Engineer: The target is a pyrroline-5-carboxylate reductase dimerisation domain-containing protein from Alphaproteobacteria: MSQHAQIVRAMPNTPAAVMRGITVYVPNGNVPKQQAGVCGELLSSVGESVSIDDEGLMDAVTAVSGSGPAYVFLVIEAMAKAGIMSGLPPELAMRLARATVSGSGELARLSEETADQLRINVTSPGGTTAAALNVLMSDDGIQPIFDEAIKAAAKRSKELAG

The starting nanobody, numbered sequentially along its chain, is: EVQLVESGGGLVQPGGSLRLSCAASGYSVSDYLNGWYRQAPGKGREFVAAISWLGFTNYADSVKGRFTISRDNSKNTVYLQMNSLRAEDTAVYYCAAADLSADVLLYWGQGTQVTVSS

The predicted pose of the binder on its target:
Amino acid sequence: MSQHAQIVRAMPNTPAAVMRGITVYVPNGNVPKQQAGVCGELLSSVGESVSIDDEGLMDAVTAVSGSGPAYVFLVIEAMAKAGIMSGLPPELAMRLARATVSGSGELARLSEETADQLRINVTSPGGTTAAALNVLMSDDGIQPIFDEAIKAAAKRSKELAG
Amino acid sequence: EVQLVESGGGLVQPGGSLRLSCAASGYSVSDYLNGWYRQAPGKGREFVAAISWLGFTNYADSVKGRFTISRDNSKNTVYLQMNSLRAEDTAVYYCAAADLSADVLLYWGQGTQVTVSS
């Protein structure tokens, strides 16, 4: 009995392993609509799935969600290392960083509020969070670093496609 | 060549149990996303259960608590244990597999009939 394999262009990501992934896929023009729907349902079983029409976006998708888990793990490392420099024992620093990122990710997943609104909700005027965000949101802060990181990842993704 | 062969279907009374098997060849079940779908007469194919390569599982709401997906890496086989079966579970059950390590390749079997009837 022959099995039929269909190639669906997709960019999954590693959190699919814990059922918290996001997969972006582009239906092949030759794939029947019913089979594309089954593929989308299977991909949704390990998180979210999103269909797009423009295959030209896949390098940017790769840069954001394909490589993105590594950026999140680096944030955990950076928070823990900075916490150590502020006097925390190393094991406590890492425990706090891991739990905070994991819990904030789950909150972002479950909440209907936008990410900026969630950030605003935990920021009191003149508080410790506001002080840290003044640094992170400065002209030399996180946004220009992410702009360049995403550009580099998307460029590399395009080079690997050939 | 990847092949998926379902077995274990049959006729069972309401409240009964069945275990479906999906024997896989051409890949290792521990490297792929594996799942079960079903299709009742006159209805679309619906998701039943999935198991990731790390062993995490997900289930459709209609089967949670009654069905369990598992795998045996030494036999390269994926299972669906179905307990407390109901008439609405009557369907053709399909196993499916996807390789998420590079380009996504989707495979499925030909299905096995499960009929829940008095």

Analyst: Structures and binding changes here are computed rather than measured, with each variant judged by its predicted interface.

Engineer: What does A50V do in the binder's CDR2?

Analyst: It is predicted to be beneficial. Ala50 only grazes target Met19 and Ser45, whereas valine packs against target Met19, Leu42 and Val46, probably filling spare hydrophobic space. This becomes the working design.

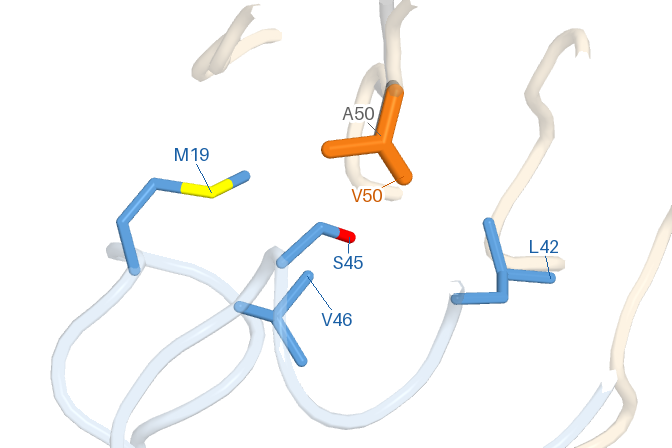
A50V near target Met19, Leu42, Ser45 and Val46, with the old side chain gray, the new one orange and target residues blue. Each close-up shows one of several predicted models, with close polar atoms joined by dashes; only those that persist from model to model count as bonds in the text.

Engineer: And A102P, in CDR3?

Analyst: This variant is expected to be a stronger binder, so the mutation stays. Alanine has no consistent contact, while proline rests on target Met11. Binder Val104 also regains a backbone hydrogen bond with target Val8. Proline may favor a loop shape that suits this stretch.

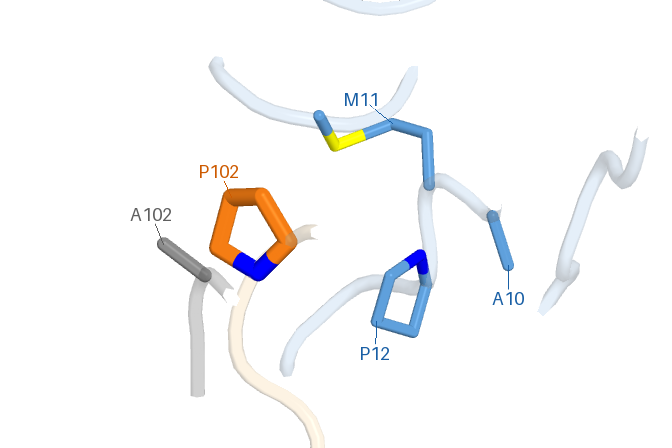
A102P beside target Ala10, Met11 and Pro12.

Engineer: What about L54D in CDR2?

Analyst: It is predicted to be strongly deleterious and is dropped. Leu54 packs on target Ala17, but with aspartate the model cannot place the binder reliably. A short, charged side chain may be a poor cover for that nonpolar spot.

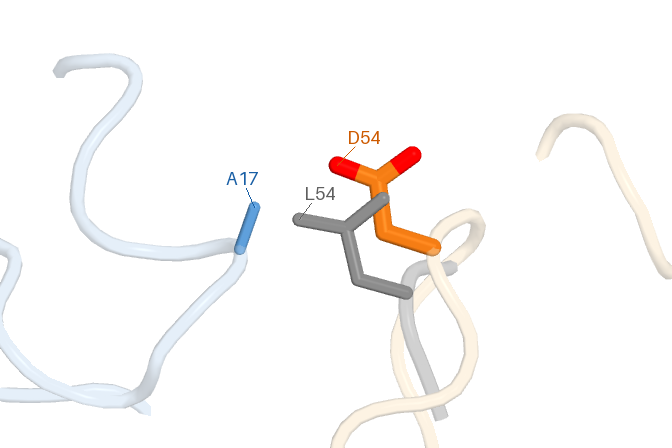
L54D beside target Ala17.

Engineer: Suppose S52I in CDR2 comes with S101L in CDR3.

Analyst: A much weaker binder is expected, so neither is kept. Ser52 sits against target Ala17 and hydrogen-bonds to its backbone, while Ser101 just brushes target Pro12. Isoleucine cannot make that bond, but the variant has no dependable pose, and either mutation could be responsible.

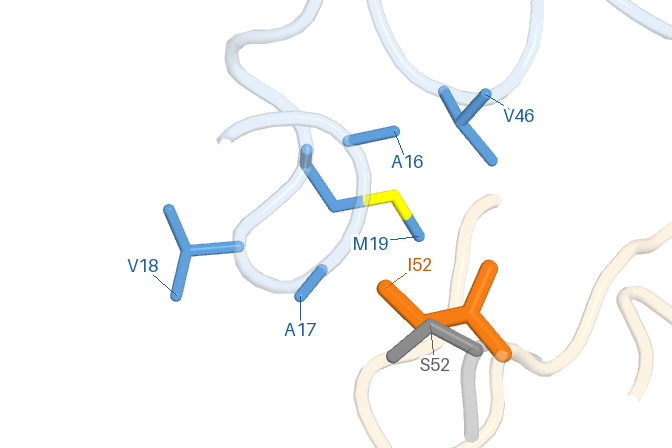
S52I near target Ala16, Ala17, Val18, Met19 and Val46.

Engineer: How about S28T in CDR1, with L106V and Y107L in CDR3?

Analyst: Together they are predicted to be beneficial, and all join the working design. Binder residue 106 keeps its backbone hydrogen bond with target Gln6, while its packing shifts from target Val38 and Cys39 to Leu42. Binder Ala98 and Trp108 pick up target Leu42 and Val38, respectively. Leu107 lies on target Ala5 as tyrosine did, and residue 28 has no regular contact either way. Repacking against the helix may help, though no single mutation can be credited.

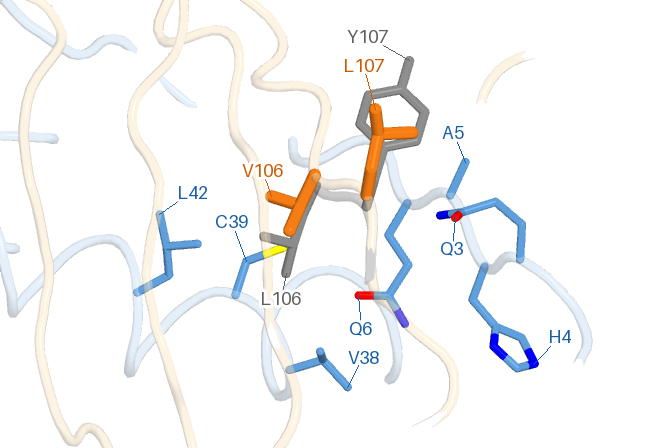
L106V and Y107L near target Ala5, Gln6, Val38, Cys39 and Leu42.

Engineer: What happens with S52T and P102V?

Analyst: The pair is predicted to be strongly deleterious and is discarded. Thr52 preserves the hydrogen bond to target Ala17, but Val102 loses proline's contact with target Met11. Binder Val50 also leaves target Met19, and binder Asp103 loses its backbone bond with target Ala10. Threonine's extra methyl might crowd CDR2, or CDR3 might loosen.

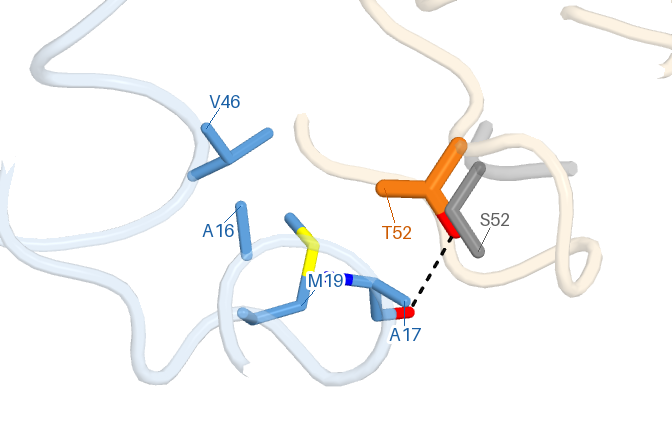
S52T near target Ala16, Ala17, Met19 and Val46.

Engineer: Take T57R in CDR2, with L105G and L107Y in CDR3.

Analyst: That variant is expected to bind far more weakly, leaving the working design unchanged. Local contacts hardly differ: binder residue 57 skims target Met19, 105 skims target Gln6 and Ile7, and 107 packs on target Ala5. Elsewhere, binder Trp108 loses a backbone bond with target His4. Glycine might make the paired CDR3 strand too flexible, but the contacts do not settle the cause.

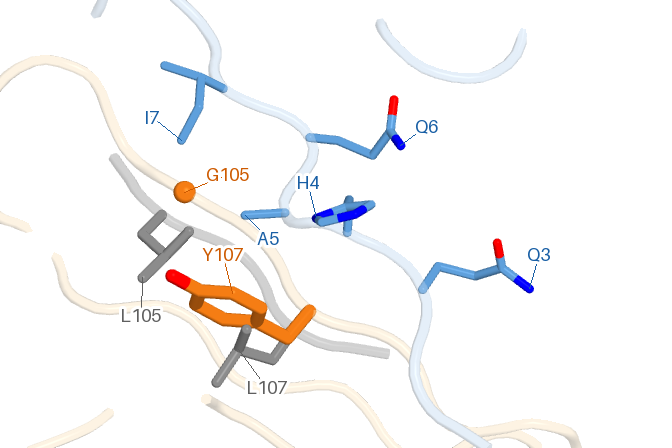
L107Y and L105G along target Gln3 to Ile7.

Engineer: What about Y32W in CDR1, L54K, L105T and V106Y together?

Analyst: The combination is predicted to be beneficial and is carried forward. Valine at 106 packs only on target Leu42, whereas tyrosine spans target Gln6, Val8, Cys39 and Leu42, keeping the backbone bond. Bridging strand and helix is a plausible source of the gain, though not an isolated one. Lys54 still packs on target Ala17, perhaps through the long hydrocarbon stem that aspartate lacks. Thr105 stays peripheral, and Trp32 has no stable contact.

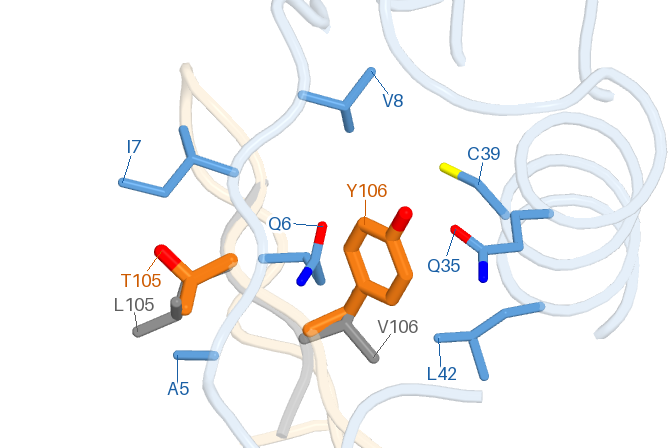
V106Y and L105T near target Gln6, Ile7, Val8, Cys39 and Leu42.

Engineer: And L100F, V104T and L107I, all in CDR3?

Analyst: Their predicted effect is neutral, and they are not adopted. Phe100 extends beyond target Pro12 to Ala16, Leu43 and Val46, and Ile107 settles against target Gln3, His4 and Ala5. The more polar Thr104 keeps its backbone bond but gives up valine's packing on target Val8, Ala10, Pro12 and Leu43. Gains and losses may cancel.

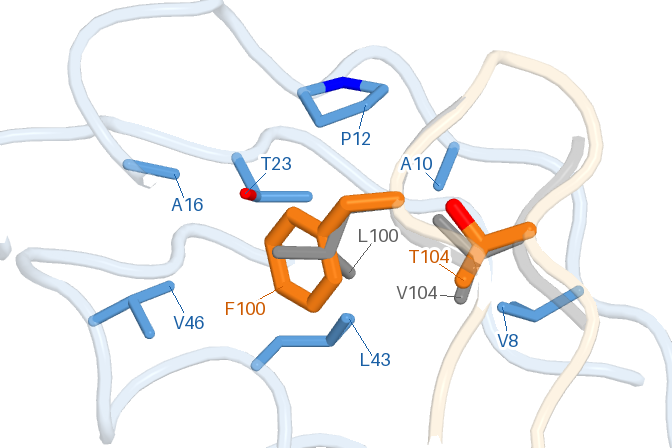
V104T and L100F near target Val8, Ala10, Pro12, Ala16, Leu43 and Val46.

Engineer: How do S52A, D103S and L107I fare?

Analyst: A far weaker binder is expected, so they are set aside. Ala52 still touches target Ala17 but has no hydroxyl for the hydrogen bond. Ser103 loses aspartate's packing on target Arg9, along with a charge that complements it. Ile107 makes the same contacts as in the neutral variant, which points suspicion toward the other two mutations.

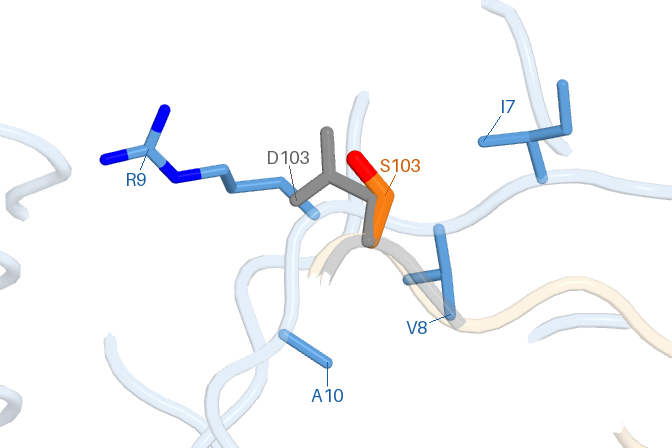
D103S beside target Ile7, Val8, Arg9 and Ala10.

Engineer: What if W32Y, V50A, T105S and Y106W are combined?

Analyst: The set is predicted to be neutral, so the working design stands. Trp106 covers tyrosine's partners and adds target Ile7 and another hydrogen bond to target Gln6. Ser105 meets target Ile7, and Tyr32 reaches target Met1. However, Ala50 surrenders valine's packing on target Met19 and Ser45. Since valine helped on its own, its loss may offset gains elsewhere.

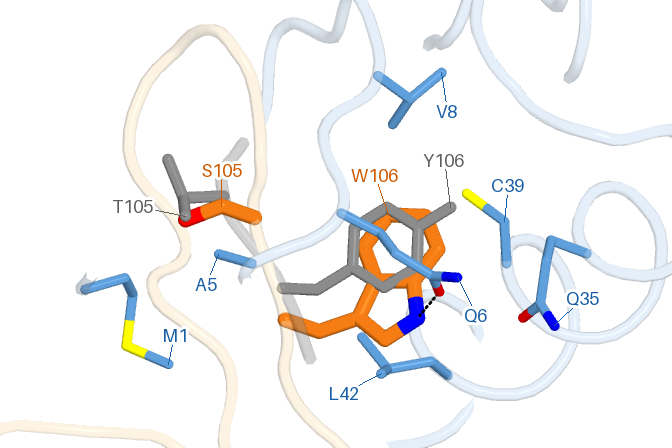
Y106W and T105S near target Gln6, Val8, Cys39 and Leu42.

Engineer: Consider S52M and F56I in CDR2.

Analyst: These are predicted to be highly deleterious and are left out. Met52 trades the hydrogen bond to target Ala17 for packing on target Ala16, Met19 and Val46, and binder Lys54 loses target Ala17 too. Ile56 keeps phenylalanine's contact with target Val18 and adds Met19. The extra hydrophobic contact apparently cannot compensate. Every replacement of Ser52 so far accompanies a large predicted loss, although always alongside other mutations.

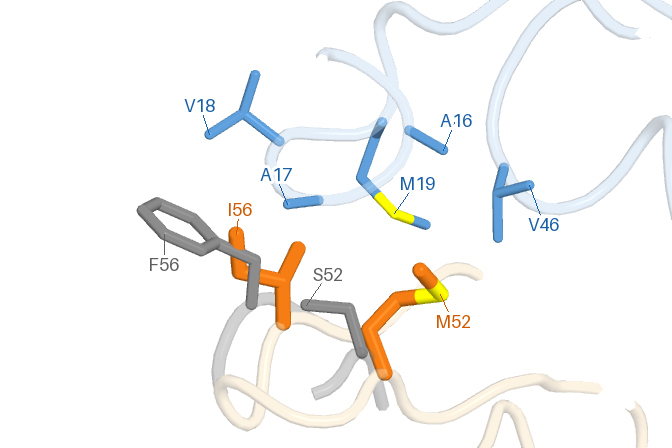
S52M and F56I near target Ala16, Ala17, Val18, Met19 and Val46.

Engineer: What does Y106K do alone?

Analyst: It is expected to give a much weaker binder, so tyrosine stays. Lysine retains the backbone bond and reaches target Cys39 and Leu42, but no longer packs on target Gln6 or Val8. Binder Val104 also loses its packing on target Val8. The likely cost is putting a charge in a largely hydrophobic groove while removing the ring that filled it.

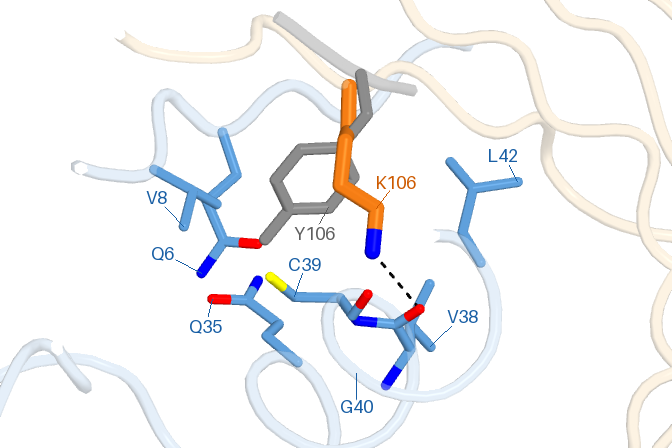
Y106K near target Gln6, Val8, Cys39 and Leu42.

Engineer: How about L33K in CDR1, W53K in CDR2 and V104W in CDR3?

Analyst: The prediction is strongly deleterious, and none is retained. In the working design, Leu33 packs on target Val46, Trp53 on target Ala16 and Ala17, and Val104 among target Val8, Ala10, Pro12 and Leu43. The variant yields no trustworthy complex, so I can only infer that lysines suit these nonpolar patches poorly or that tryptophan is too large.

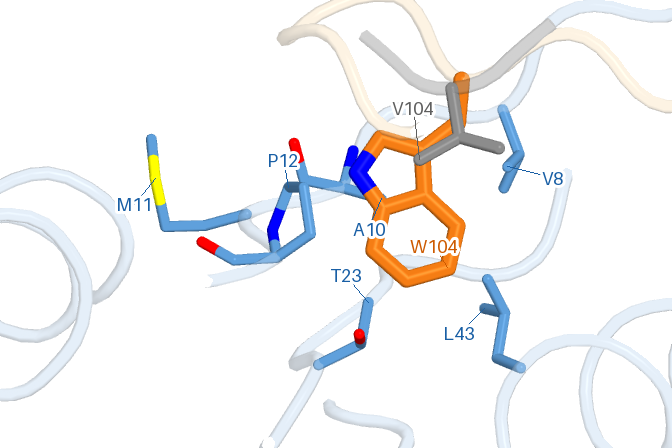
V104W laid onto the working design's pose, near target Val8, Ala10, Pro12 and Leu43.

Engineer: And D103Y, V104I, T105L and Y106A along CDR3?

Analyst: This variant is expected to be a weaker binder and is not kept. Tyr103 packs on target Ile7 and Arg9, and Leu105 on target Ile7. But Ile104 loses packing on target Val8 and Pro12, and Ala106 packs only on target Cys39. The backbone bonds at 104 and 106 persist, suggesting that side-chain fit matters beyond strand pairing.

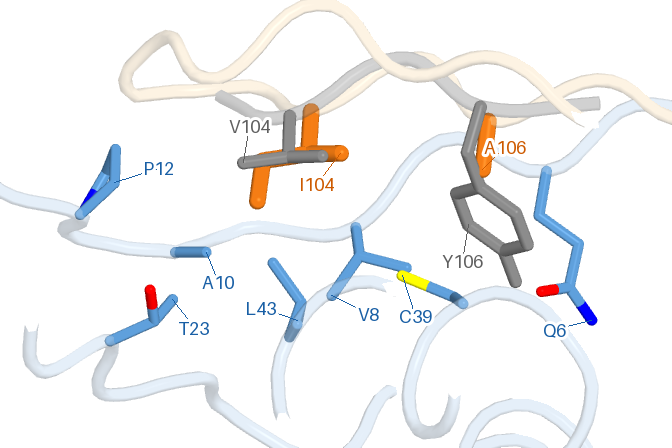
V104I and Y106A near target Gln6, Val8, Ala10, Pro12, Cys39 and Leu43.

Engineer: What about P102I by itself?

Analyst: It is predicted to be neutral, and proline remains. Isoleucine loses the contact with target Met11, so that contact seems dispensable and may not explain proline's earlier benefit. Both residues might restrain the loop more than alanine does. This also makes S52T the likelier cause of the loss seen with P102V.

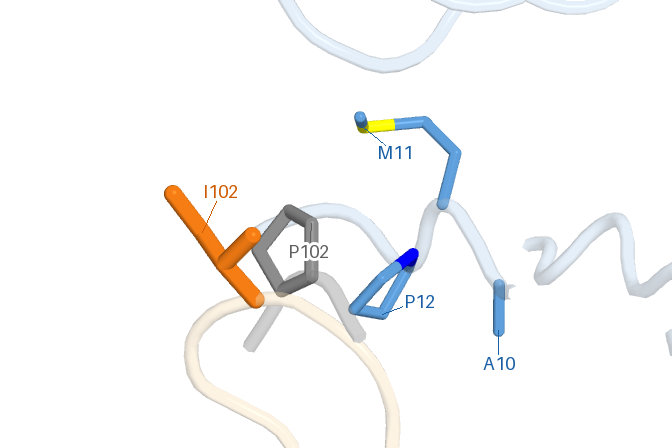
P102I beside target Ala10, Met11 and Pro12.

Engineer: What does A96P do at the base of CDR3?

Analyst: It is predicted to be deleterious, so alanine stays. Proline packs on target Leu42, which alanine merely brushes, but binder Arg45 and Tyr94 lose target Met1, and binder Val104 loses packing on target Val8. Proline lacks a backbone NH and may distort the strand leading into the loop.

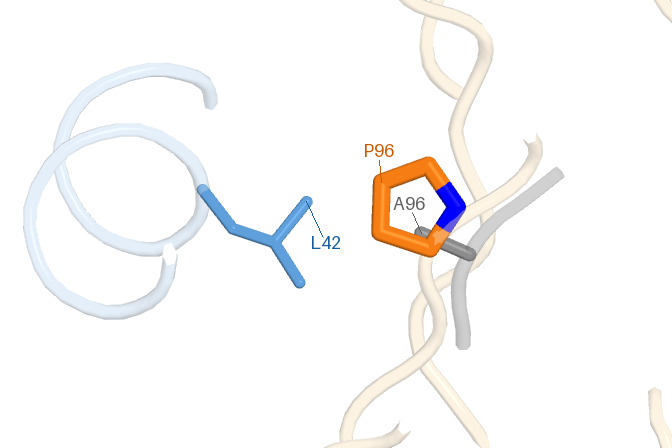
A96P beside target Leu42.

Engineer: And L33I with S101T?

Analyst: A stronger binder is expected, and both enter the working design. Ile33 packs on target Val46 as leucine did, and Thr101, like serine, only grazes target Pro12. The contacts do not explain the improvement.

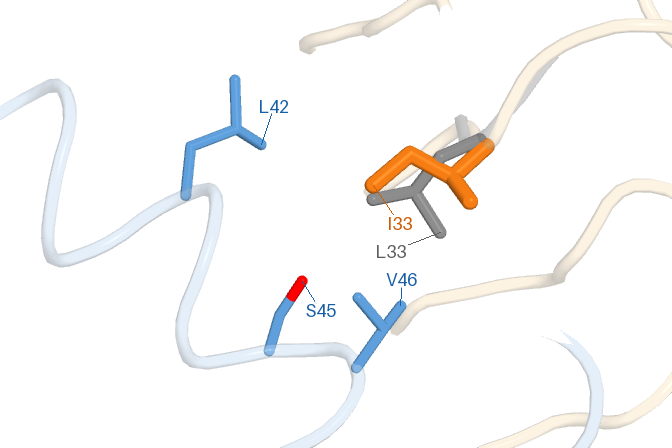
L33I near target Leu42, Ser45 and Val46.

Engineer: Which design is best overall?

Analyst: That variant, which is expected to be a much stronger binder than the start and has a confidently predicted interface. It carries S28T, Y32W, L33I, A50V, L54K, S101T, A102P, L105T, L106Y and Y107L.

Its sequence is: EVQLVESGGGLVQPGGSLRLSCAASGYTVSDWINGWYRQAPGKGREFVAVISWKGFTNYADSVKGRFTISRDNSKNTVYLQMNSLRAEDTAVYYCAAADLTPDVTYLWGQGTQVTVSS

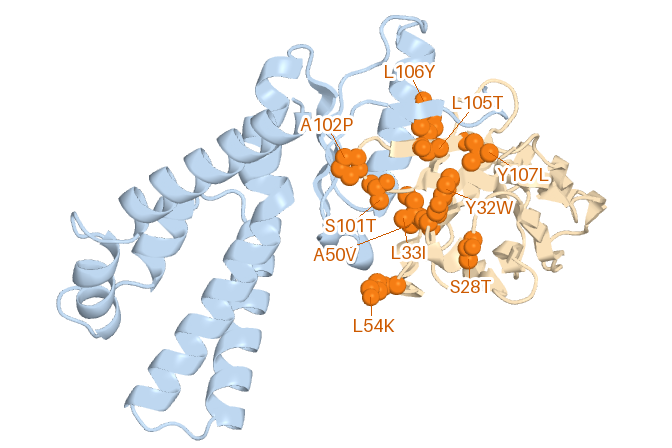
The final complex, with the target pale blue, the binder pale orange and side chains that differ from the start as orange spheres.

Engineer: So what does this target want from a binder?

Analyst: The predictions favor a CDR3 that pairs with the target's strand, with binder residues 104 and 106 bonding to the backbones of target Val8 and Gln6. They favor a compact hydrophobic residue such as valine at 104, and an aromatic at 106 reaching across to target Cys39 and Leu42. Binder Asp103 forms a salt bridge with target Arg9 in the final model, and proline or isoleucine suits 102.

In CDR1 and CDR2, they favor binder Ile33 and Val50 against the patch around target Val46, with Trp53 covering target Ala16 and Ala17. Binder Ser52, small and able to hydrogen-bond to the backbone of target Ala17, looks worth preserving, although it is never changed alone.

The clearest things to avoid are aspartate at binder position 54, lysine at 106 and proline at 96. Glycine at 105 and lysines at 33 and 53 are suspect only from combined variants. Added contacts often bring no predicted gain when existing packing or hydrogen bonds are lost in exchange.